# Editing a minibinder against a Bet v I/Major latex protein domain

The target is a Bet v I/Major latex protein domain-containing protein from Flavobacterium.

Target sequence: MGTEKQSVASQGIVNCNSSIIWQKLIEFGGTEKFVPELIERVVVEGTGIGSIRTIHIKGGGEIIEKLTSVNADKMEMKFIIISTPMPIQNYEGIFTVTHIDDTTCSVLFESIYNVLPEQKAEIYNVIKDFQTVFISNLDK

Starting binder sequence: MKLITAGGEEAEATEEKAKKVVEKMMEFLLELKKKYNFKGVLNQTIDTDEDGDEVYRMSPSVLPEDPPEVAKEIKKLLIEKMKELVLE

Computed backbone of the complex, before any changes:
Amino acid sequence: MGTEKQSVASQGIVNCNSSIIWQKLIEFGGTEKFVPELIERVVVEGTGIGSIRTIHIKGGGEIIEKLTSVNADKMEMKFIIISTPMPIQNYEGIFTVTHIDDTTCSVLFESIYNVLPEQKAEIYNVIKDFQTVFISNLDK
Amino acid sequence: MKLITAGGEEAEATEEKAKKVVEKMMEFLLELKKKYNFKGVLNQTIDTDEDGDEVYRMSPSVLPEDPPEVAKEIKKLLIEKMKELVLE
């Protein structure tokens, strides 16, 4: 049995101005502040589309991601995973920031990937938990 | 498609209704954040069932650092709101 496509998204309210959050996302760094229990540090190479971030995991291992799309008018950015220890393929991440007021925005984090059917439930929880913590700490 | 809530409610829905439910849930989440200090989010999953039909699941999540009494109340309120909107 081959892999199956899975789509997991989380959306939350961030008590911070949308432009500030948008800049944080497209700078492609700062992930150790957003998911501090998992991420030791991040190294970003380049700026804008084509930039690469290497996420160093606490305990060892790396996730390497590439920024592939930036739409400033929609505050929508997309990235892919180039390398990961997770048993997933063809991952695309999508962030969308929506303005609410001067001090508040909404953030949608979507993840689309392929995974073996027997691993769907476990990987769903890993991705969902990552998205939840990431969004919840974006104001840091 | 089929909408499934964390409370176990199921309903047939269009993509348009599903988007509206999410919009209303986010409005409600914003209201709750004005009243309570918590870090919760709304999680969503799009999947395909045995027959190849899309299944859209929604659930609330809270974080471990959220005060337990607040976290319990927020999840309850969000689940009740989901039920209201899905069965509407």
């Amino acid at each position: 049995m081959g892999t199956e496509k899975q789509s997991v998204a989380s959306q939350g309210i961030v008590n911070c101005n949308s432009s500030i959050i948008w800049q944080k996302l497209i700078e492609f760094g700062g992930t150790e502040k957003f998911v501090p229990e998992l991420i030791e540090r991040v190294v970003v190479e380049g700026t804008g589309i084509g930039s690469i971030r290497t996420i160093h995991i606490k305990g060892g291992g790396e996730i390497i991601e590439k920024l592939t799309s930036v739409n400033a008018d929609k505050m929508e950015m997309k990235f892919i995973i180039i390398s990961t220890p997770m048993p997933i393929q063809n991952y695309e991440g999508i962030f969308t920031v929506t303005h609410i007021d001067d001090t508040t925005c909404s953030v949608l984090f979507e993840s689309i990937y392929n995974v073996l059917p027997e691993q769907k439930a476990e990987i769903y929880n890993v991705i969902k938990d990552f998205q939840t913590v990431f969004i919840s700490n974006l104001d840091k | 498609m089929k909408l499934i809530t964390a409370g176990g409610e199921e309903a047939e829905a269009t993509e348009e209704k599903a988007k509206k439910v999410v919009e209303k849930m986010m409005e409600f989440l914003l209201e709750l954040k004005k009243k309570y200090n918590f870090k919760g989010v709304l999680n969503q999953t799009i999947d395909t069932d045995e027959d190849g039909d899309e299944v859209y699941r929604m659930s609330p999540s809270v974080l471990p650092e959220d005060p337990p009494e607040v976290a319990k109340e927020i999840k309850k309120l969000l689940i009740e709101k989901m039920k209201e909107l899905v069965l509407e």

Every structure and binding effect described here is a computed estimate, not a measurement.

## Design 1

L42G+N43V ranks far lower than the starting design. Both positions lie in the binder's third strand, which pairs with a target strand. Leu42 makes a backbone hydrogen bond to target Gln11, while Asn43 hydrogen-bonds to target Ser10 and Thr132 and rests against Lys128. Their replacements only graze the target, the binder shifts, and its backbone bonds to target Ala9 and Ser7 disappear. Either glycine's flexibility or valine's lack of a polar group could be responsible.

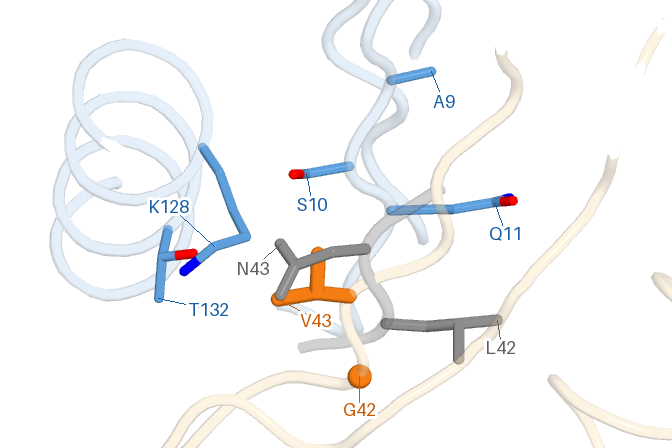
L42G+N43V near target Ser10, Gln11 and Thr132, with old side chains gray, new ones orange and target residues blue. Dashes in these pictures mark polar contacts in a single prediction; the text follows the consensus of the predictions, so the two can differ.

## Design 2

M26I+K39N brings a large predicted gain. In the binder's first helix, Met26 touches target Gln11, Gly12 and Ile13, whereas Ile26 keeps only Gln11. In the loop, Asn39 retains the contact with target Ser136 and removes a positive charge near target Lys140. Binder Thr45 also gains a hydrogen bond to the backbone of target Ser7, and binder Leu63 reaches target Val133. Reduced repulsion is a plausible cause, though the edits are not separated. Both carry forward in the new running best.

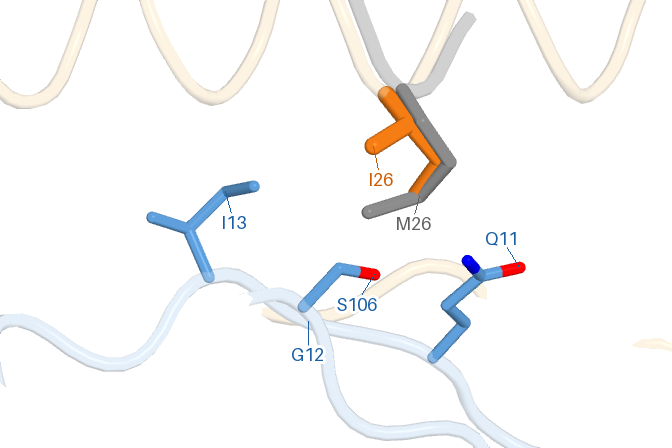
M26I beside target Gln11, Gly12 and Ile13.

## Design 3

L42N+I46T is predicted to be harmless, ranking about level with the running best. Both strand positions keep their backbone hydrogen bonds, Asn42 to target Gln11 and Thr46 to target Ser7. Such bonds use no side-chain atoms, which may explain why these polar replacements are tolerated. A few new contacts elsewhere bring no clear advantage, and neither edit is kept.

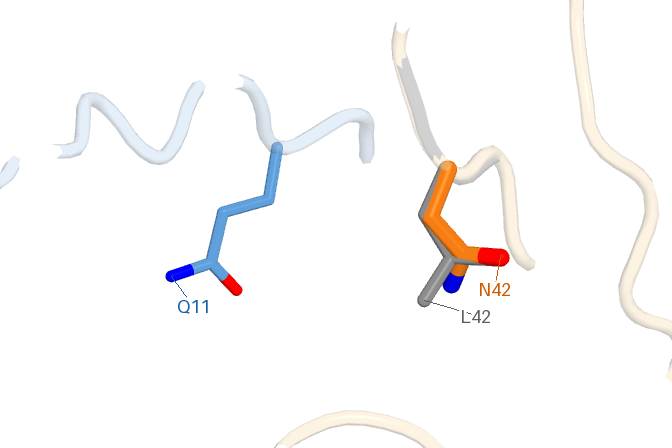
L42N beside target Gln11.

## Design 4

The predicted effect of N43D+Q44E is strongly negative. In the running best, Asn43 bonds to target Ser10 and Thr132, and Gln44 pairs with the backbone of target Ala9. With both amides turned into acids, the binder cannot be placed reliably. Aspartate lacks asparagine's side-chain hydrogen-bond donor, and adjacent negative charges may be costly at the interface, but the cause is uncertain.

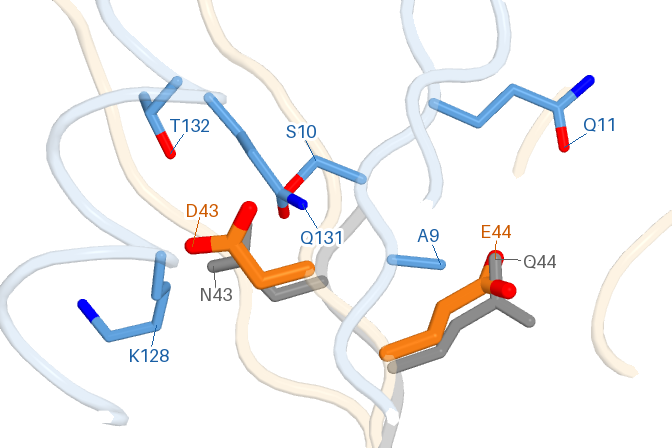
N43D+Q44E laid onto the earlier pose, near target Ala9, Ser10 and Thr132.

## Design 5

K33R+L42R ranks far below the running best. Arg33, in the first helix, keeps lysine's contact with target Ile13 and adds a hydrogen bond to its backbone. Arg42 preserves the strand pairing with target Gln11 and adds another hydrogen bond there. Binder Thr45 loses its bond to target Ser7, but the contacts hardly explain so large a drop. More hydrogen bonds at the edited sites do not guarantee a better design.

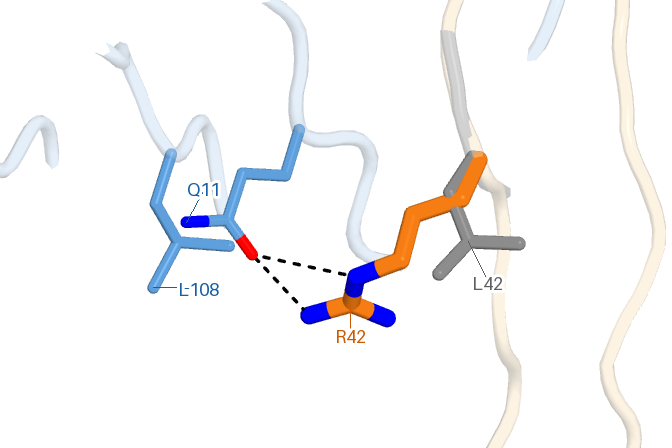
L42R near target Gln11 and Leu108.

## Design 6

L30F+L42S gives a large predicted loss. Leu30, in the first helix, lies against target Ile13 and Ile100; the bulkier Phe30 touches Ile100 and Thr104 but leaves Ile13. Ser42 loses the backbone bond to target Gln11, and binder Asn39, Val41 and Thr45 each give up a contact. The ring may fit poorly, or serine may support the strand less well.

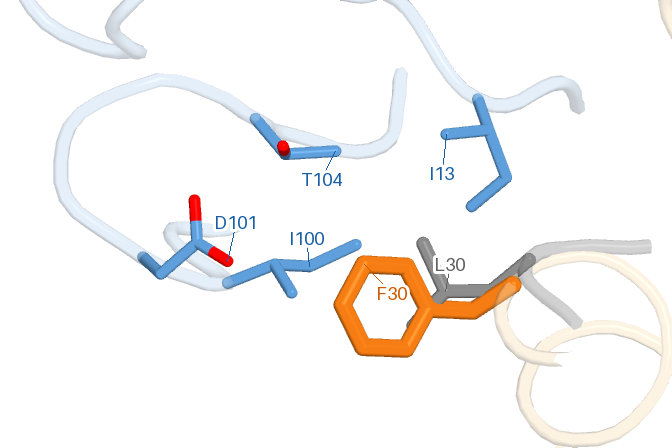
L30F among target Ile13, Ile100 and Thr104.

## Design 7

D47E+L63M is predicted to be very harmful. The strand residue Asp47 forms a salt bridge with target Lys120, which the longer Glu47 scarcely reaches. In a binder loop, Met63 keeps leucine's contacts with target Thr132 and Val133 and extends to Ser136, while binder Asn39 loses its hold on Ser136. The missing bridge and the more flexible methionine are both possible causes.

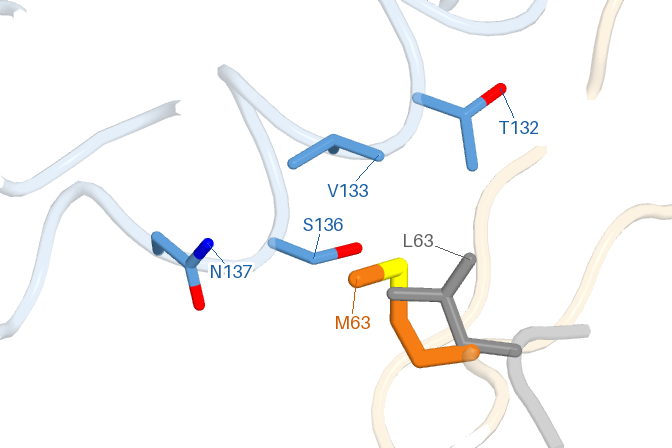
L63M beside target Thr132, Val133 and Ser136.

## Design 8

N43S+I46T ranks much lower than the running best. Ser43 makes neither of asparagine's hydrogen bonds to target Ser10 and Thr132, and the strand slips by two residues. Thr46 pairs with target Ala9 instead of Ser7, binder Gln44 with Gln11, and binder Leu42 with Ile13. Since I46T is tolerated in design 3, N43S is the likelier cause, suggesting that Asn43 helps fix the alignment of the strands.

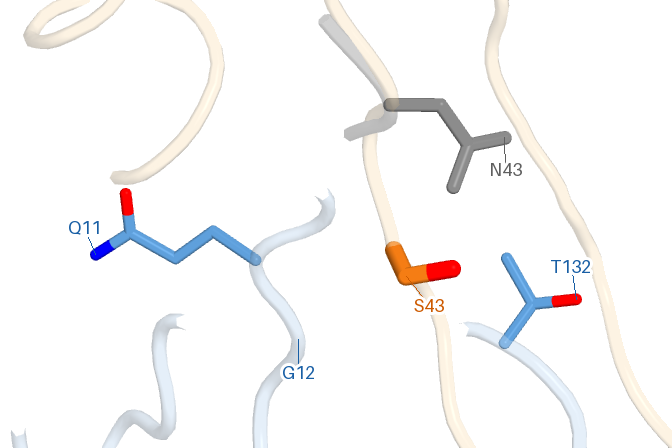
N43S near target Gln11, Gly12 and Thr132, with the old binder laid onto the new pose.

## Design 9

For L42F+Q44L, the predicted loss is large. The original residues pair with target Gln11 and Ala9 through their backbones, but the edited binder has no dependable placement. Alternate strand residues point the same way, so two bulky hydrophobic side chains might crowd each other. No contacts are available to test that idea.

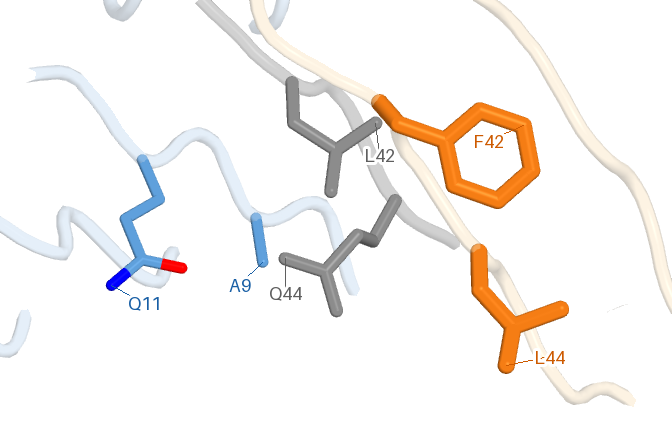
L42F+Q44L near target Ala9 and Gln11.

## Design 10

V41I+Q44L also ranks far lower. Binder Val41 nestles between Gln11 and Gly12 of the target strand and Thr132 and Ile135 of a target helix, while Gln44 pairs with target Ala9. After the edits, the binder's position is uncertain. Isoleucine may overfill the space that valine occupies, but Q44L is shared with design 9 and could account for both results.

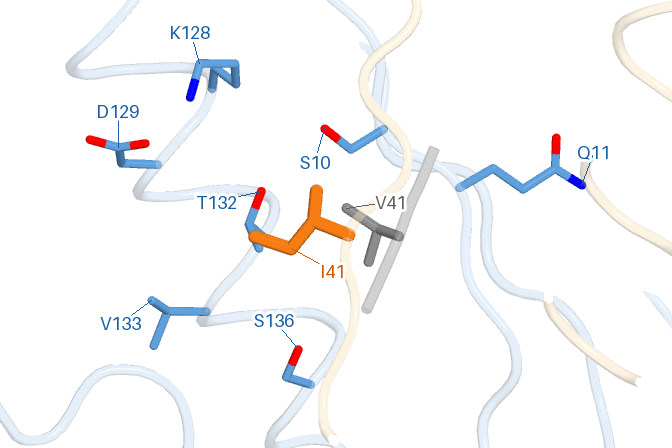
V41I laid onto the earlier pose, near target Gln11, Thr132 and Ser136.

## Design 11

V41A+L42A has a strongly negative predicted effect. Ala42 keeps the backbone bond to target Gln11, but Ala41 only brushes Gln11, Gly12 and Thr132 and no longer reaches Ile135. Shrinking valine probably leaves a gap between the target's strand and helix. Alanine also tends to favor helices over strands, so both edits may contribute.

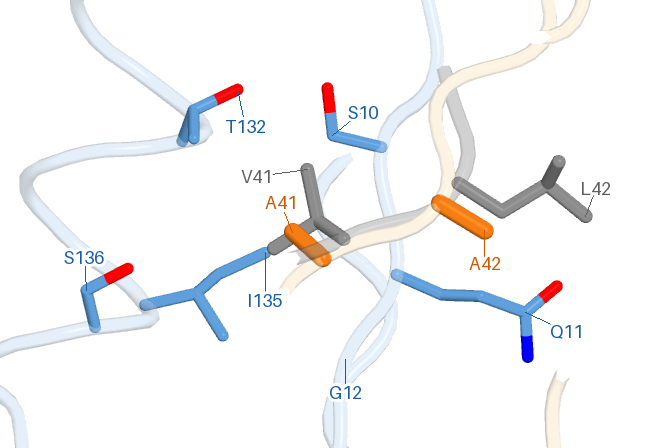
V41A+L42A near target Gln11, Gly12, Thr132 and Ile135.

## Design 12

G40A+Q44V falls far below the running best. Gly40, at the start of the binding strand, lightly touches target Gly12 and Ser136, and Gln44 pairs with target Ala9. The edited binder yields no trustworthy arrangement. Valine usually suits strands, so position 40 may need glycine's small size or backbone freedom, although this pair cannot establish that.

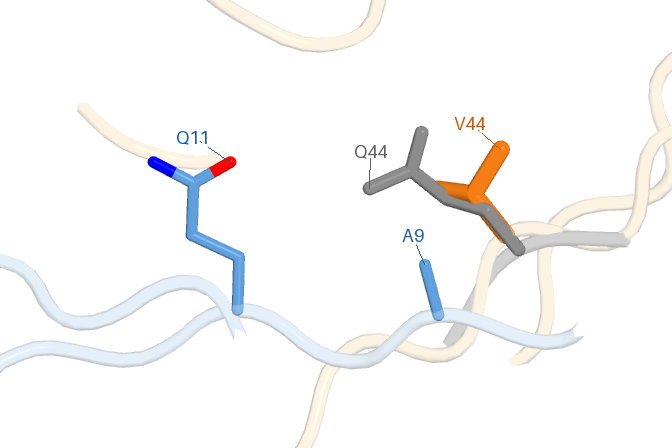
Q44V laid onto the earlier pose, near target Ala9 and Gln11.

## Design 13

L29V+D47L produces a large predicted loss. Before the edits, Leu29 in the first helix touches target Ile13 and Asp47 bridges to target Lys120; afterward, no reliable complex emerges. Leucine cannot form that salt bridge, and valine is shorter than leucine and less suited to a helix. Either change could matter.

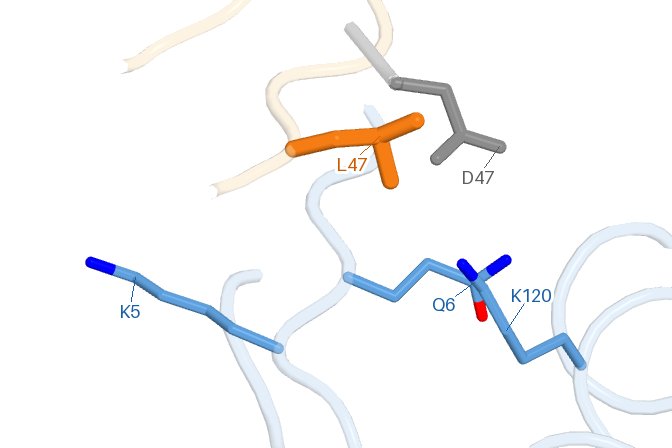
D47L near target Lys5, Gln6 and Lys120.

## Design 14

Q44I+T45L is predicted to be helpful. Ile44 retains the backbone bond to target Ala9. Leu45 gives up threonine's hydrogen bond to target Ser7 but keeps the contact with Tyr124 and adds Gln6. Binder Ile46 now rests against target Ser7, and binder Ser61 against target Thr132.

Leucine plausibly covers the tyrosine ring better, and isoleucine favors strands. Yet the designs with leucine or valine at position 44 rank far lower, so hydrophobicity there is not enough, and neither edit can take sole credit. Both carry forward in the new running best.

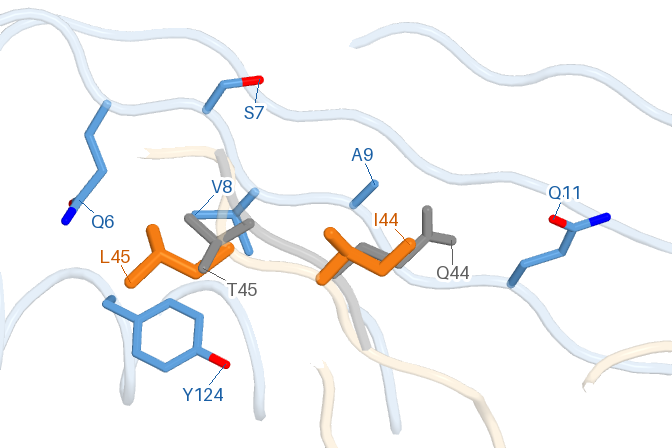
Q44I+T45L near target Gln6, Ser7, Ala9 and Tyr124.

## Design 15

I46T+D47E leaves the ranking essentially unchanged, and neither edit is kept. Thr46 preserves the backbone bond to target Ser7 but loses isoleucine's close packing there. Glu47 makes no lasting target contact, so the salt bridge to target Lys120 is gone. That bridge appears dispensable in this setting, which casts suspicion on L63M in design 7, though the two designs start from different sequences.

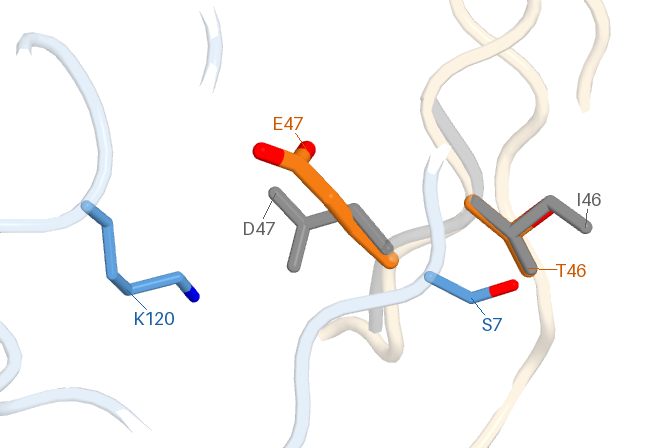
I46T+D47E near target Ser7 and Lys120.

## Design 16

N39K+I46T ranks lower than the running best. Thr46 maintains both the backbone bond and the packing with target Ser7. Lys39 adds a hydrogen bond to the backbone of target Ser136 but restores the positive charge near target Lys140, and binder Leu63 trades target Thr132 for Ser136. Because I46T is tolerated in designs 3 and 15, repulsion between the lysines is the likelier explanation, in agreement with design 2.

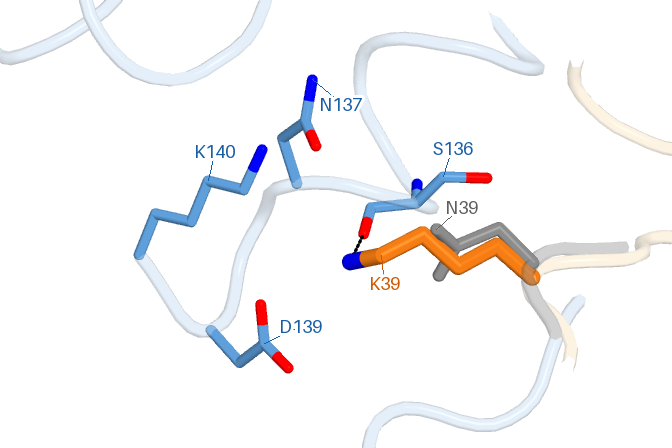
N39K near target Ser136 and Lys140.

## What the predictions favor

The best overall is design 14, carrying M26I+K39N+Q44I+T45L. It ranks far higher than the starting design, and its interface is predicted with confidence.

Final binder sequence: MKLITAGGEEAEATEEKAKKVVEKMIEFLLELKKKYNFNGVLNILIDTDEDGDEVYRMSPSVLPEDPPEVAKEIKKLLIEKMKELVLE

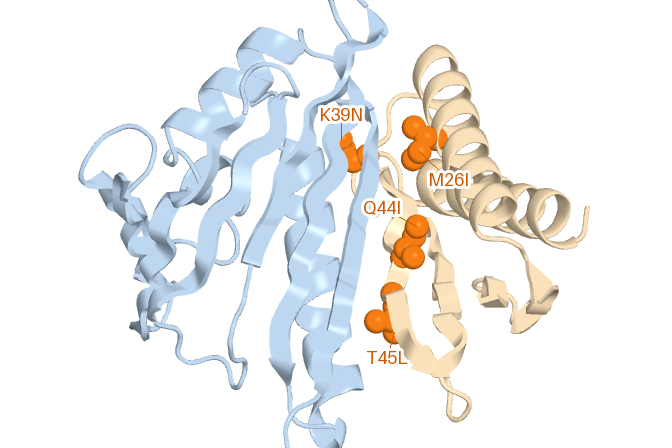
The final complex, with the target pale blue, the binder pale orange and side chains that differ from the start as orange spheres.

The predictions favor a binder strand whose positions 42, 44 and 46 pair through the backbone with target Gln11, Ala9 and Ser7. Between and beside them, side chains match the target's surface: compact, hydrophobic Val41 between the target's strand and helix, Asn43 bonding to Ser10 and Thr132, and hydrophobic Leu45 against Tyr124. Isoleucine is favored at 44 in the company of Leu45. Position 46 tolerates threonine, and Asp47 supplies a salt bridge to Lys120 that appears optional. Leucine remains the safest choice at 42, where only the design with asparagine holds level.

Around the strand, the favored binder places Ile26 against target Gln11, Leu30 against Ile13 and Ile100, Lys33 against Ile13, and Leu63 against Thr132. A neutral residue at 39 suits the neighborhood of target Lys140.

The predictions argue against a positive charge at 39, an acidic pair at 43 and 44, and replacing Asn43. They also suggest caution in replacing Gly40 or resizing Val41, Leu30 or Leu63, although each of these inferences rests on paired edits. Extra contacts count for little unless the strand stays aligned and its side chains fit.